Our target is a DinB family protein from Croceimicrobium, with this sequence: MNRAEILDKLSAQHQDLMAYLSKLDDDQIHQQKEGKWSALQNMDHLLKSIQVVNPAVRKPGFLLRQAFGRPNREARSYEGLVQRYQERLQGAEAKAPKQYEAADSRQLNRQDVLKEYDQEVQRLLQYLGKVKEAKLDRTLLPHPLLGKLLMRELFYFMHYHTIHHWEAIKKSVA

The minibinder we start from is: MRRRRREWRRLMELFQAIDDRYEALMKELERLWESGGRGSRRRRRRERELIRLAERAAAAMEAILEAMEALMSRARRHR

Modelled complex:
């Protein structure tokens, strides 16, 4: 996928997710099954994840290359990245790491979490709308499960990571 | 200039030490996954620990990059 296609997929996904969440009442958004996160805890996790991504992708390309090196491979396809992530999730069997772990659901403010998440996604989309296509393939960023990713792959991950947690949200309210 | 160059070098040295640790953690995770990935409770605990350490290393690298970017911003303002 090129930059414009990635932008379109992330934008459409975000609109659909926010519409879905707007229909949940407070009991639904805080509902938890044993050993699982609530919908709002999943969203807090997504928020914390994108809060790390936004400043990272905005750093100058030469700084990222100086720090993480130059890529020596092409980006995986979207499907290839998703398959690699799914394999590592199954092998890991670990909950989200503590620095991205959501607080207790009732301690989270629904309006604050969702407003901040929307703001962070809009920031990401704004950057993606202006980033040079070459930067997506010439810069690396670290991921705790996938290793160092090309920036193109990181945007693929952001899209699938949202799908993964949205499925968990659907299960939490079912 | 000399002070900023020393600060930059210190930040790059710290960054590289953490990146070396991150790479070692990822290599150990890869070895663990290649050896079966579905082992005992002890193996699963080790896997979770390695992932947590890799995340801490990645977060530390991001913080150092933020400091380096701030140092660059100061240099631009003084030009």
């Amino acid at each position: 996928m090129n930059r414009a296609e990635i932008l379109d997929k992330l934008s459409a996904q975000h609109q659909d997710l926010m519409a879905y969440l707007s229909k949940l009442d407070d009991d639904q958004i805080h509902q938890q099954k044993e050993g699982k996160w609530s919908a709002l805890q999943n969203m807090d996790h997504l928020l914390k994840s994108i809060q790390v991504v936004n400043p990272a992708v905005r750093k100058p390309g030469f700084l990222l290359r100086q720090a993480f090196g130059r890529p020596n491979r092409e980006a995986r396809s979207y499907e290839g990245l998703v398959q690699r992530y799914q394999e590592r999730l199954q092998g890991a069997e670990a909950k989200a790491p503590k620095q991205y772990e959501a607080a207790d659901s009732r301690q989270l403010n629904r309006q604050d979490v969702l407003k901040e998440y929307d703001q962070e996604v809009q920031r990401l989309l704004q950057y993606l709308g202006k980033v040079k296509e070459a930067k997506l393939d010439r810069t690396l960023l670290p991921h705790p499960l996938l290793g160092k990713l090309l920036m193109r792959e990181l945007f693929y991950f952001m899209h699938y990571h949202t799908i993964h947690h949205w499925e968990a949200i659907k299960k939490s309210v079912a | 200039m000399r002070r900023r160059r020393r600060e930059w070098r210190r930040l790059m040295e710290l960054f590289q030490a953490i990146d070396d640790r991150y790479e070692a953690l990822m290599k150990e995770l890869e070895r663990l996954w290649e050896s079966g990935g579905r082992g005992s409770r002890r193996r699963r605990r080790r896997e979770r620990e390695l992932i947590r350490l890799a995340e801490r290393a990645a977060a530390a690298m991001e913080a150092i990059l933020e400091a380096m970017e701030a140092l660059m911003s100061r240099a631009r303002r003084h030009r």

Every structure and every effect of a substitution here is computed rather than measured.

The first candidate is p.Glu66Arg/p.Met72Leu, both on the binder's second helix. Glu66 only grazes target Lys59, and Met72 rests on target Phe62. We examine predicted binding, and the result is a gain over the starting design, so this becomes the running best. Arg66 and Leu72 keep the same partners. Nearby, binder Glu62 gains a salt bridge to target Lys59 and binder Glu69 packs against that lysine, while binder Trp8 loses target Gln66. Better engagement of the lysine may be the reason, but I can't credit either substitution alone.

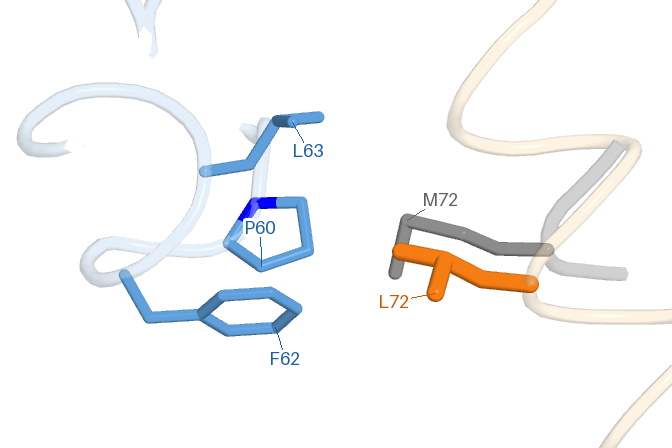
Here is p.Met72Leu, with the old side chain in gray, the new one in orange, and target Pro60, Phe62 and Leu63 in blue. Each close-up shows one of several predicted models, with close polar atoms joined by dashes; the text goes by what most predictions agree on, which may be fewer bonds.

Next comes p.Arg48Met/p.Ala58His, again on the second helix. Arg48 lies against target Ala94, and Ala58 just brushes target Pro142. The way I read the prediction, this pair is a large loss for binding. The binder can't be reliably placed, so we have no new contacts to inspect. A rigid, polar histidine ring might fit poorly beside the proline, though losing the arginine could also matter.

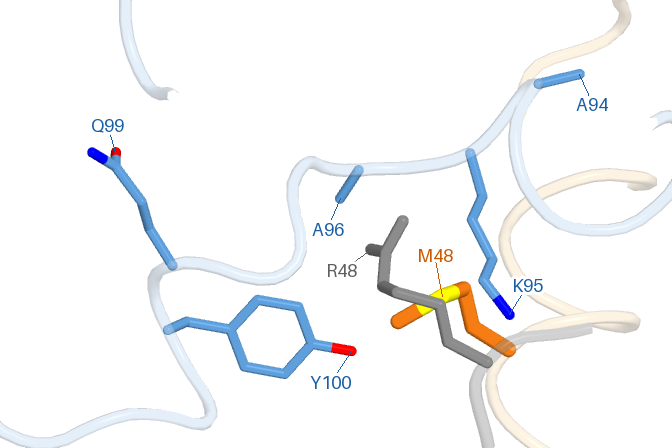
This is p.Arg48Met beside target Ala94, Lys95, Ala96, Gln99 and Tyr100.

Now take p.Phe15Ala/p.Glu47Arg. Phe15, on the first helix, sits against target Ala67 and Phe68. Glu47, on the second, touches target Ala92 and hydrogen-bonds to its backbone. For our notes, this candidate is predicted to bind far less tightly than the running best. No dependable arrangement emerges. Alanine strips away a hydrophobic ring and arginine reverses a charge, and either could be responsible.

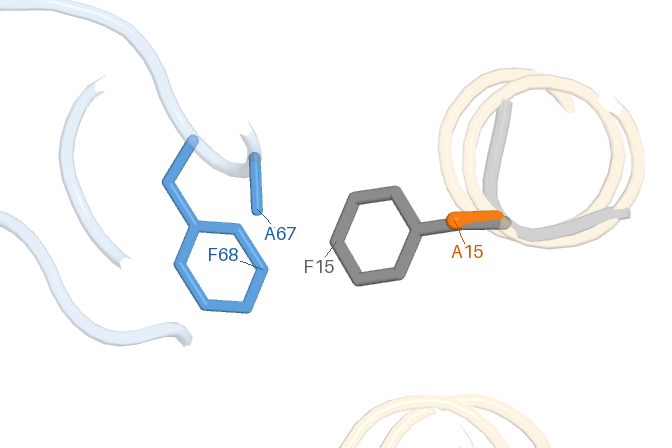
We see p.Phe15Ala laid onto the earlier pose, with target Ala67 and Phe68.

What about p.Tyr22Glu/p.Arg48Phe? Tyr22, on the first helix, nestles among target Pro142, Gly147 and Lys148 and hydrogen-bonds to the backbone of target His143 and Gly147. Arg48 touches target Ala94. The computation gives much weaker binding, with no trustworthy placement. I suspect the tyrosine, since glutamate offers neither its flat packing surface nor its hydroxyl, but this candidate doesn't separate the two substitutions.

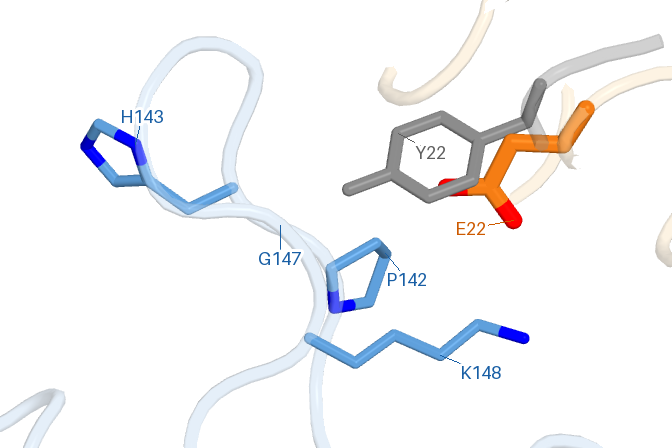
Here p.Tyr22Glu is overlaid on the earlier pose, among target Pro142, His143, Gly147 and Lys148.

With p.Ile51Val, we trim one carbon from a second-helix residue that leans on target Leu145. This yields a binder expected to grip the target more firmly than the running best, and we carry it forward. Val51 leans on the same leucine, so the contacts don't explain the gain.

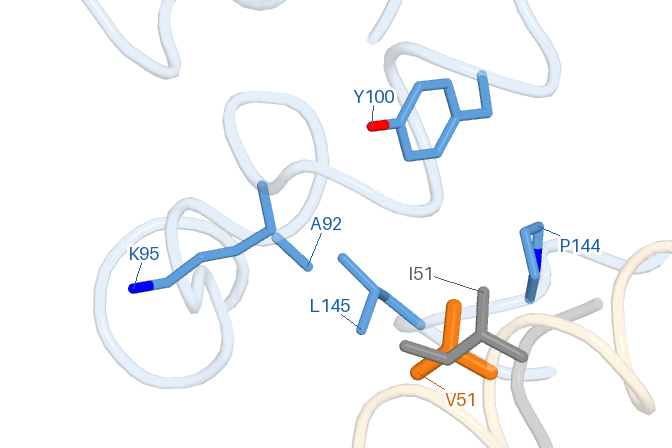
This view shows p.Ile51Val with target Ala92, Lys95, Tyr100, Pro144 and Leu145.

Farther along that helix is p.Met68Gln. Met68 touches target Leu63 in the starting design but has no consistent partner in the running best. When we examine predicted binding, the result is a large loss. The complex becomes too uncertain to read, and the contacts offer little explanation. Glutamine is close to methionine in size, so my guess is that its polar amide is unwelcome near the leucine.

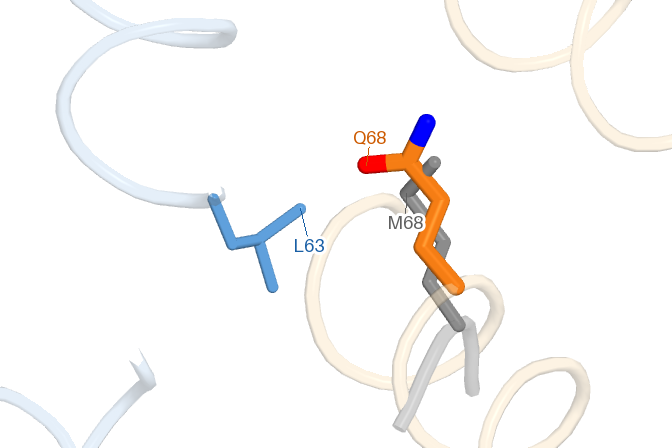
Here is p.Met68Gln next to target Leu63.

Consider p.Ala58Ile, where the binder's small alanine now rests on target Pro142. As I see it, this is a large predicted gain for binding, and it joins the running best. Ile58 reaches across target Pro142, His143 and Pro144, although binder Val51 loses touch with target Leu145. A branched hydrocarbon probably covers this proline-rich stretch better than a methyl group can. So there is room here, and if histidine hurt the earlier pair, its shape or polarity is a likelier cause than bulk alone.

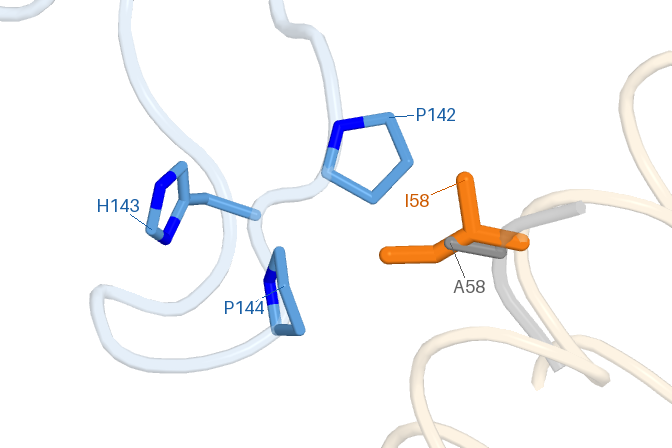
We see p.Ala58Ile alongside target Pro142, His143 and Pro144.

Back on the first helix, p.Phe15Leu replaces the ring that meets target Ala67 and Phe68. Note this one down as predicted to bind far less tightly than the running best. It finds no convincing position on the target. Leucine is still hydrophobic, so I infer that the site needs phenylalanine's reach or aromatic face, which also fits the loss in the pair containing Ala15.

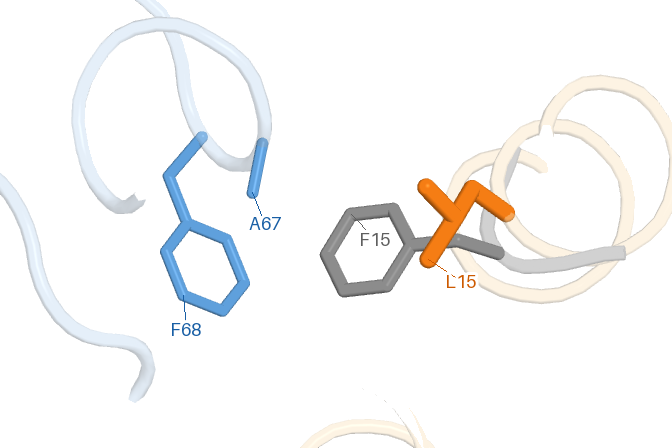
This is p.Phe15Leu set onto the earlier pose, beside target Ala67 and Phe68.

Near the start of that helix, p.Trp8Tyr changes a residue lying on target Leu63. Computed binding is essentially unaltered, and we keep tryptophan. Tyr8 instead touches and hydrogen-bonds to target Gln66, while binder Met68 loses the contact it has regained with target Leu63. The new polar interaction may roughly offset the lost hydrophobic packing.

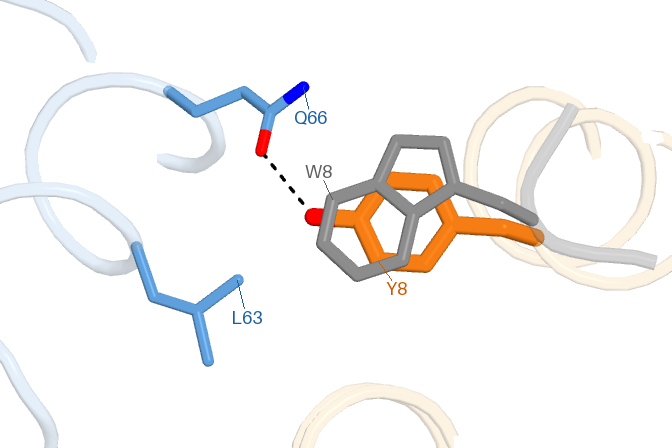
Here p.Trp8Tyr appears with target Leu63 and Gln66.

Our next candidate is p.Glu62Arg, on the second helix, where Glu62 forms a salt bridge with target Lys59. It yields a binder modelled to grip far less firmly than the running best. There is no reliable structure to inspect, but charge offers a likely reason: we remove an attraction and put a positive side chain beside a positive lysine.

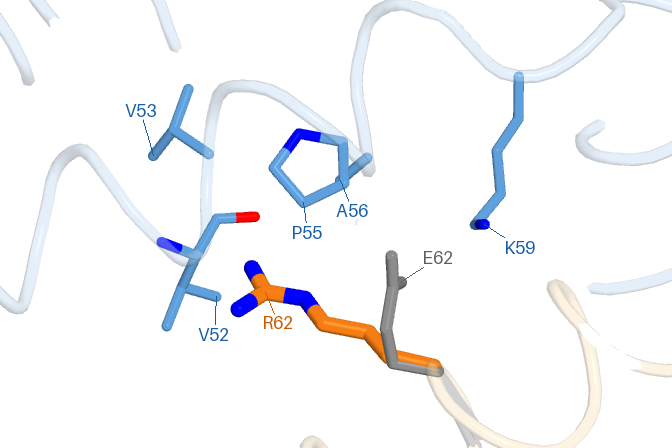
This view lays p.Glu62Arg onto the earlier pose, near target Pro55, Ala56 and Lys59.

Now try p.Arg48Trp. In the running best, Arg48 lies along target Lys95. We look at predicted binding, and the result is parity, so arginine stays. Trp48 hydrogen-bonds to the backbone of target Ala92 and covers target Ala96 and Pro97, while binder Glu47 lets go of target Gly91. This target loop seems to accept a different set of contacts without rewarding it.

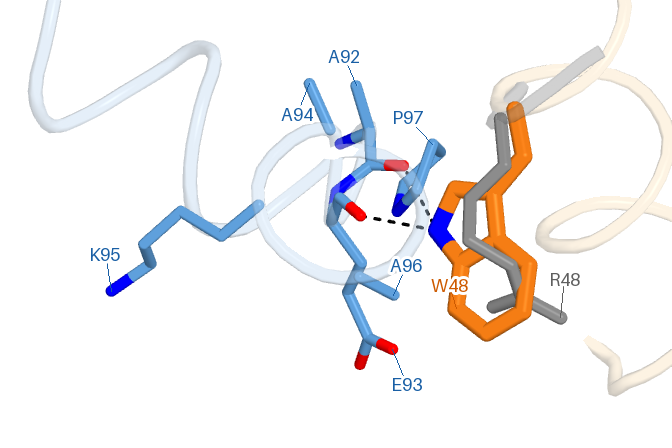
Here is p.Arg48Trp with the target stretch from Ala92 to Pro97.

Next door, p.Glu47Met replaces the glutamate that touches target Gly91. To my eye, the prediction is a non-event for binding, and we don't adopt the substitution. Met47 contacts both Gly91 and Ala92 of the target. Apparently a negative charge is dispensable here, and the extra packing adds little.

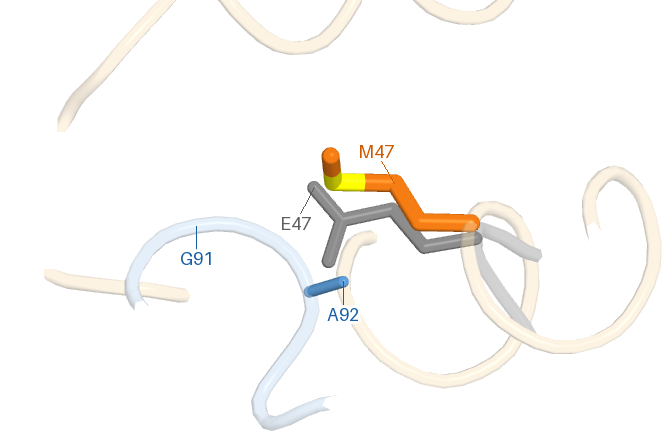
We see p.Glu47Met beside target Gly91 and Ala92.

With p.Arg48Ile, a branched hydrocarbon replaces the arginine that meets target Lys95. Our note here is that it is expected to bind about as tightly as the running best, which stands. Ile48 has no lasting target contact, binder Glu47 loses target Gly91, and binder Glu55 comes near the like charge of target Glu101. That suggests the arginine's packing contributes little.

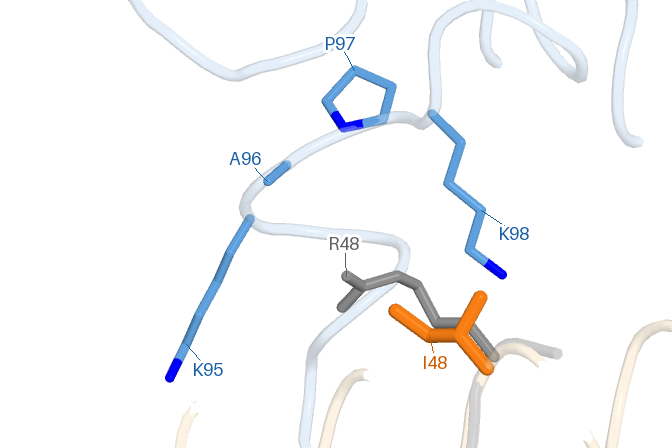
This is p.Arg48Ile with target Lys95, Ala96, Pro97 and Lys98.

Let's turn to p.Leu65Glu. Leu65, on the second helix, is tucked against target Lys59, Leu63 and Phe68. Binding is computed to be much weaker, and the binder's position is left unresolved. You might imagine glutamate pairing with the lysine, but the cost of burying a charge against leucine and phenylalanine probably outweighs that.

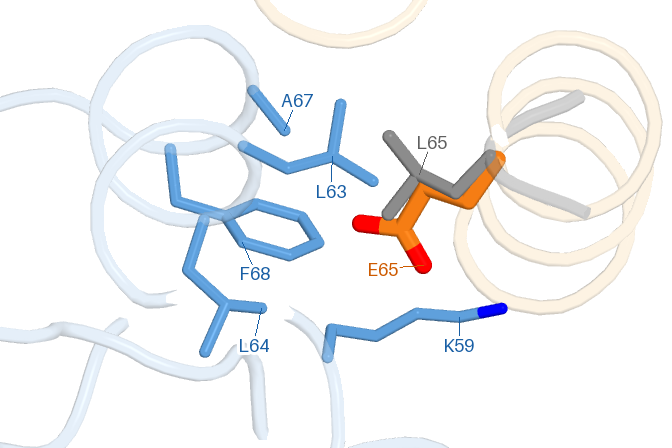
Here p.Leu65Glu is shown among target Lys59, Leu63, Leu64, Ala67 and Phe68.

Then we have p.Arg48Ser, putting a small polar residue where arginine contacts target Lys95. This yields a binder predicted to hold the target far less firmly than the running best, with no clear bound arrangement. The lost contact can't explain it, because isoleucine does without that too. Perhaps serine supports the binder's helix less well than the larger side chains do.

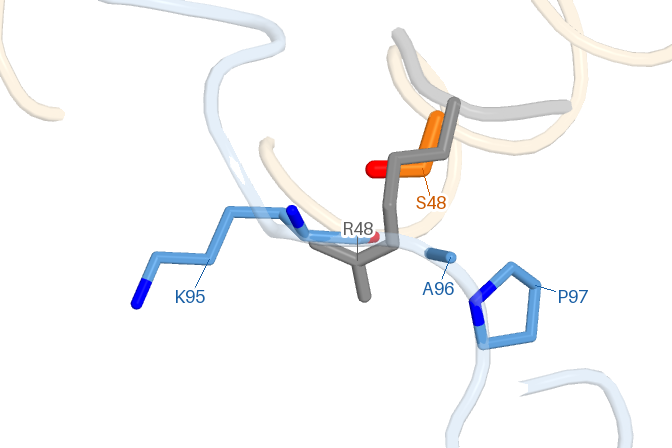
We see p.Arg48Ser overlaid on the earlier pose, with target Lys95, Ala96 and Pro97.

The candidate p.Met12Asn/p.Trp33Leu changes two distant points on the first helix. Met12 touches target Gln66, and Trp33 lies against target Arg88 and Leu145. Examining predicted binding, we find a large loss relative to the running best, and no credible placement. Asparagine is shorter than methionine and less suited to a helix, while leucine lacks tryptophan's broad face for an arginine to lie on. Either or both could matter.

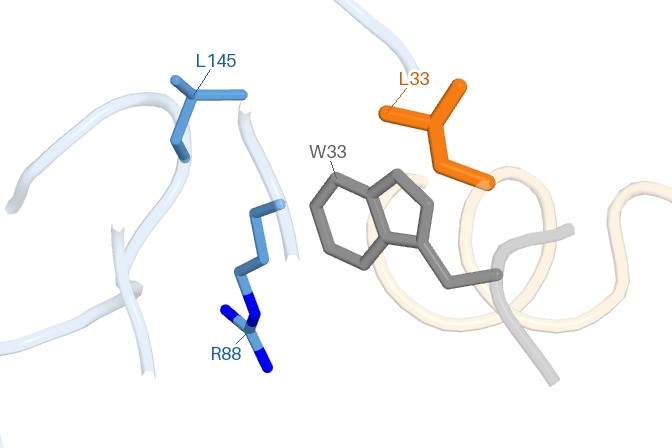
This is p.Trp33Leu laid onto the earlier pose, beside target Arg88 and Leu145.

Also on the first helix, p.Glu30Lys changes the salt-bridge partner of target Arg88. The way I see the prediction, it is a large loss for binding. The modelled complex is too uncertain to show new contacts, but the likely cause is an attraction turned into a repulsion.

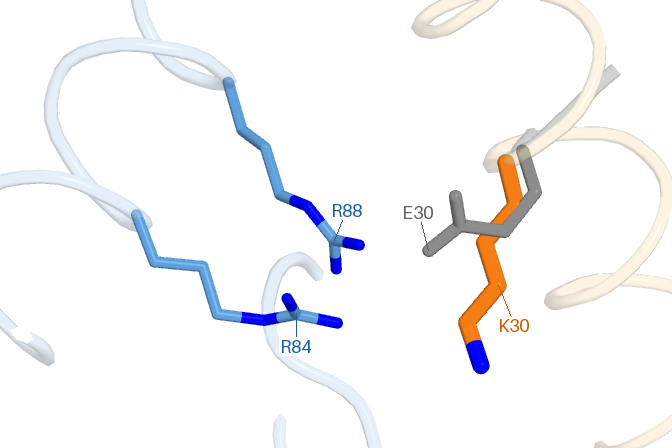
Here p.Glu30Lys is set onto the earlier pose, with target Arg84 and Arg88.

The best design overall is therefore p.Ile51Val/p.Ala58Ile/p.Glu66Arg/p.Met72Leu. It is predicted to bind far better than the starting design, with a confidently modelled interface. Its sequence is: MRRRRREWRRLMELFQAIDDRYEALMKELERLWESGGRGSRRRRRRERELVRLAERAIAAMEAILRAMEALLSRARRHR

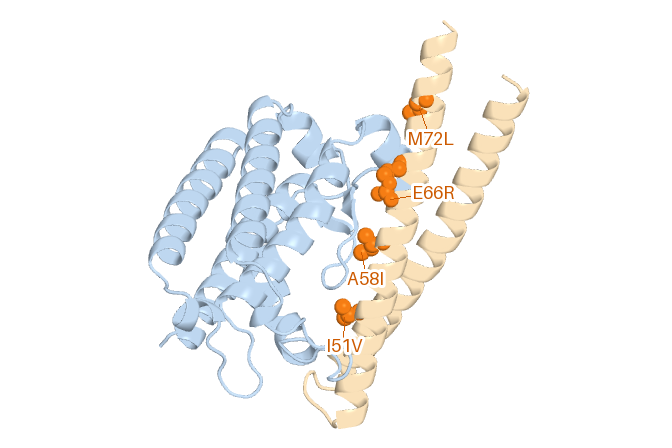
The whole final complex shows the target in pale blue and the binder in pale orange, with side chains that differ from the start as orange spheres.

So what does this target want? Along its stretch from Pro142 to Lys148, the predictions favor close packing. The clearest case is isoleucine at binder position 58, spanning the prolines. Binder Tyr22 adds a ring and backbone hydrogen bonds, and binder Trp33 bridges target Leu145 and Arg88. Both look worth keeping, though each is changed only as part of a pair. Valine is favored over isoleucine at binder position 51, for reasons the contacts don't reveal.

On the target's helical patch from Phe62 to Phe68, the predictions favor hydrophobic binder residues: phenylalanine at 15, where even leucine falls well short, leucine at 65 and methionine at 68. Binder Leu72 also sits here, but its benefit can't be separated from that of Arg66.

Opposite the target's positive charges, they favor acids, above all binder Glu30 facing target Arg88 and binder Glu62 facing target Lys59. Binder Glu69 also pairs with that lysine, and binder Asp19 and Glu23 with target Lys148, though these three are untested.

There is more freedom at binder position 8, which accepts tyrosine, at 47, which accepts methionine, and at 48, which accepts tryptophan or isoleucine but not serine. What the predictions tell us to avoid is reversing the charge at 30 or 62, shrinking the side chain at 15, and bringing polar or charged groups to 65 and 68.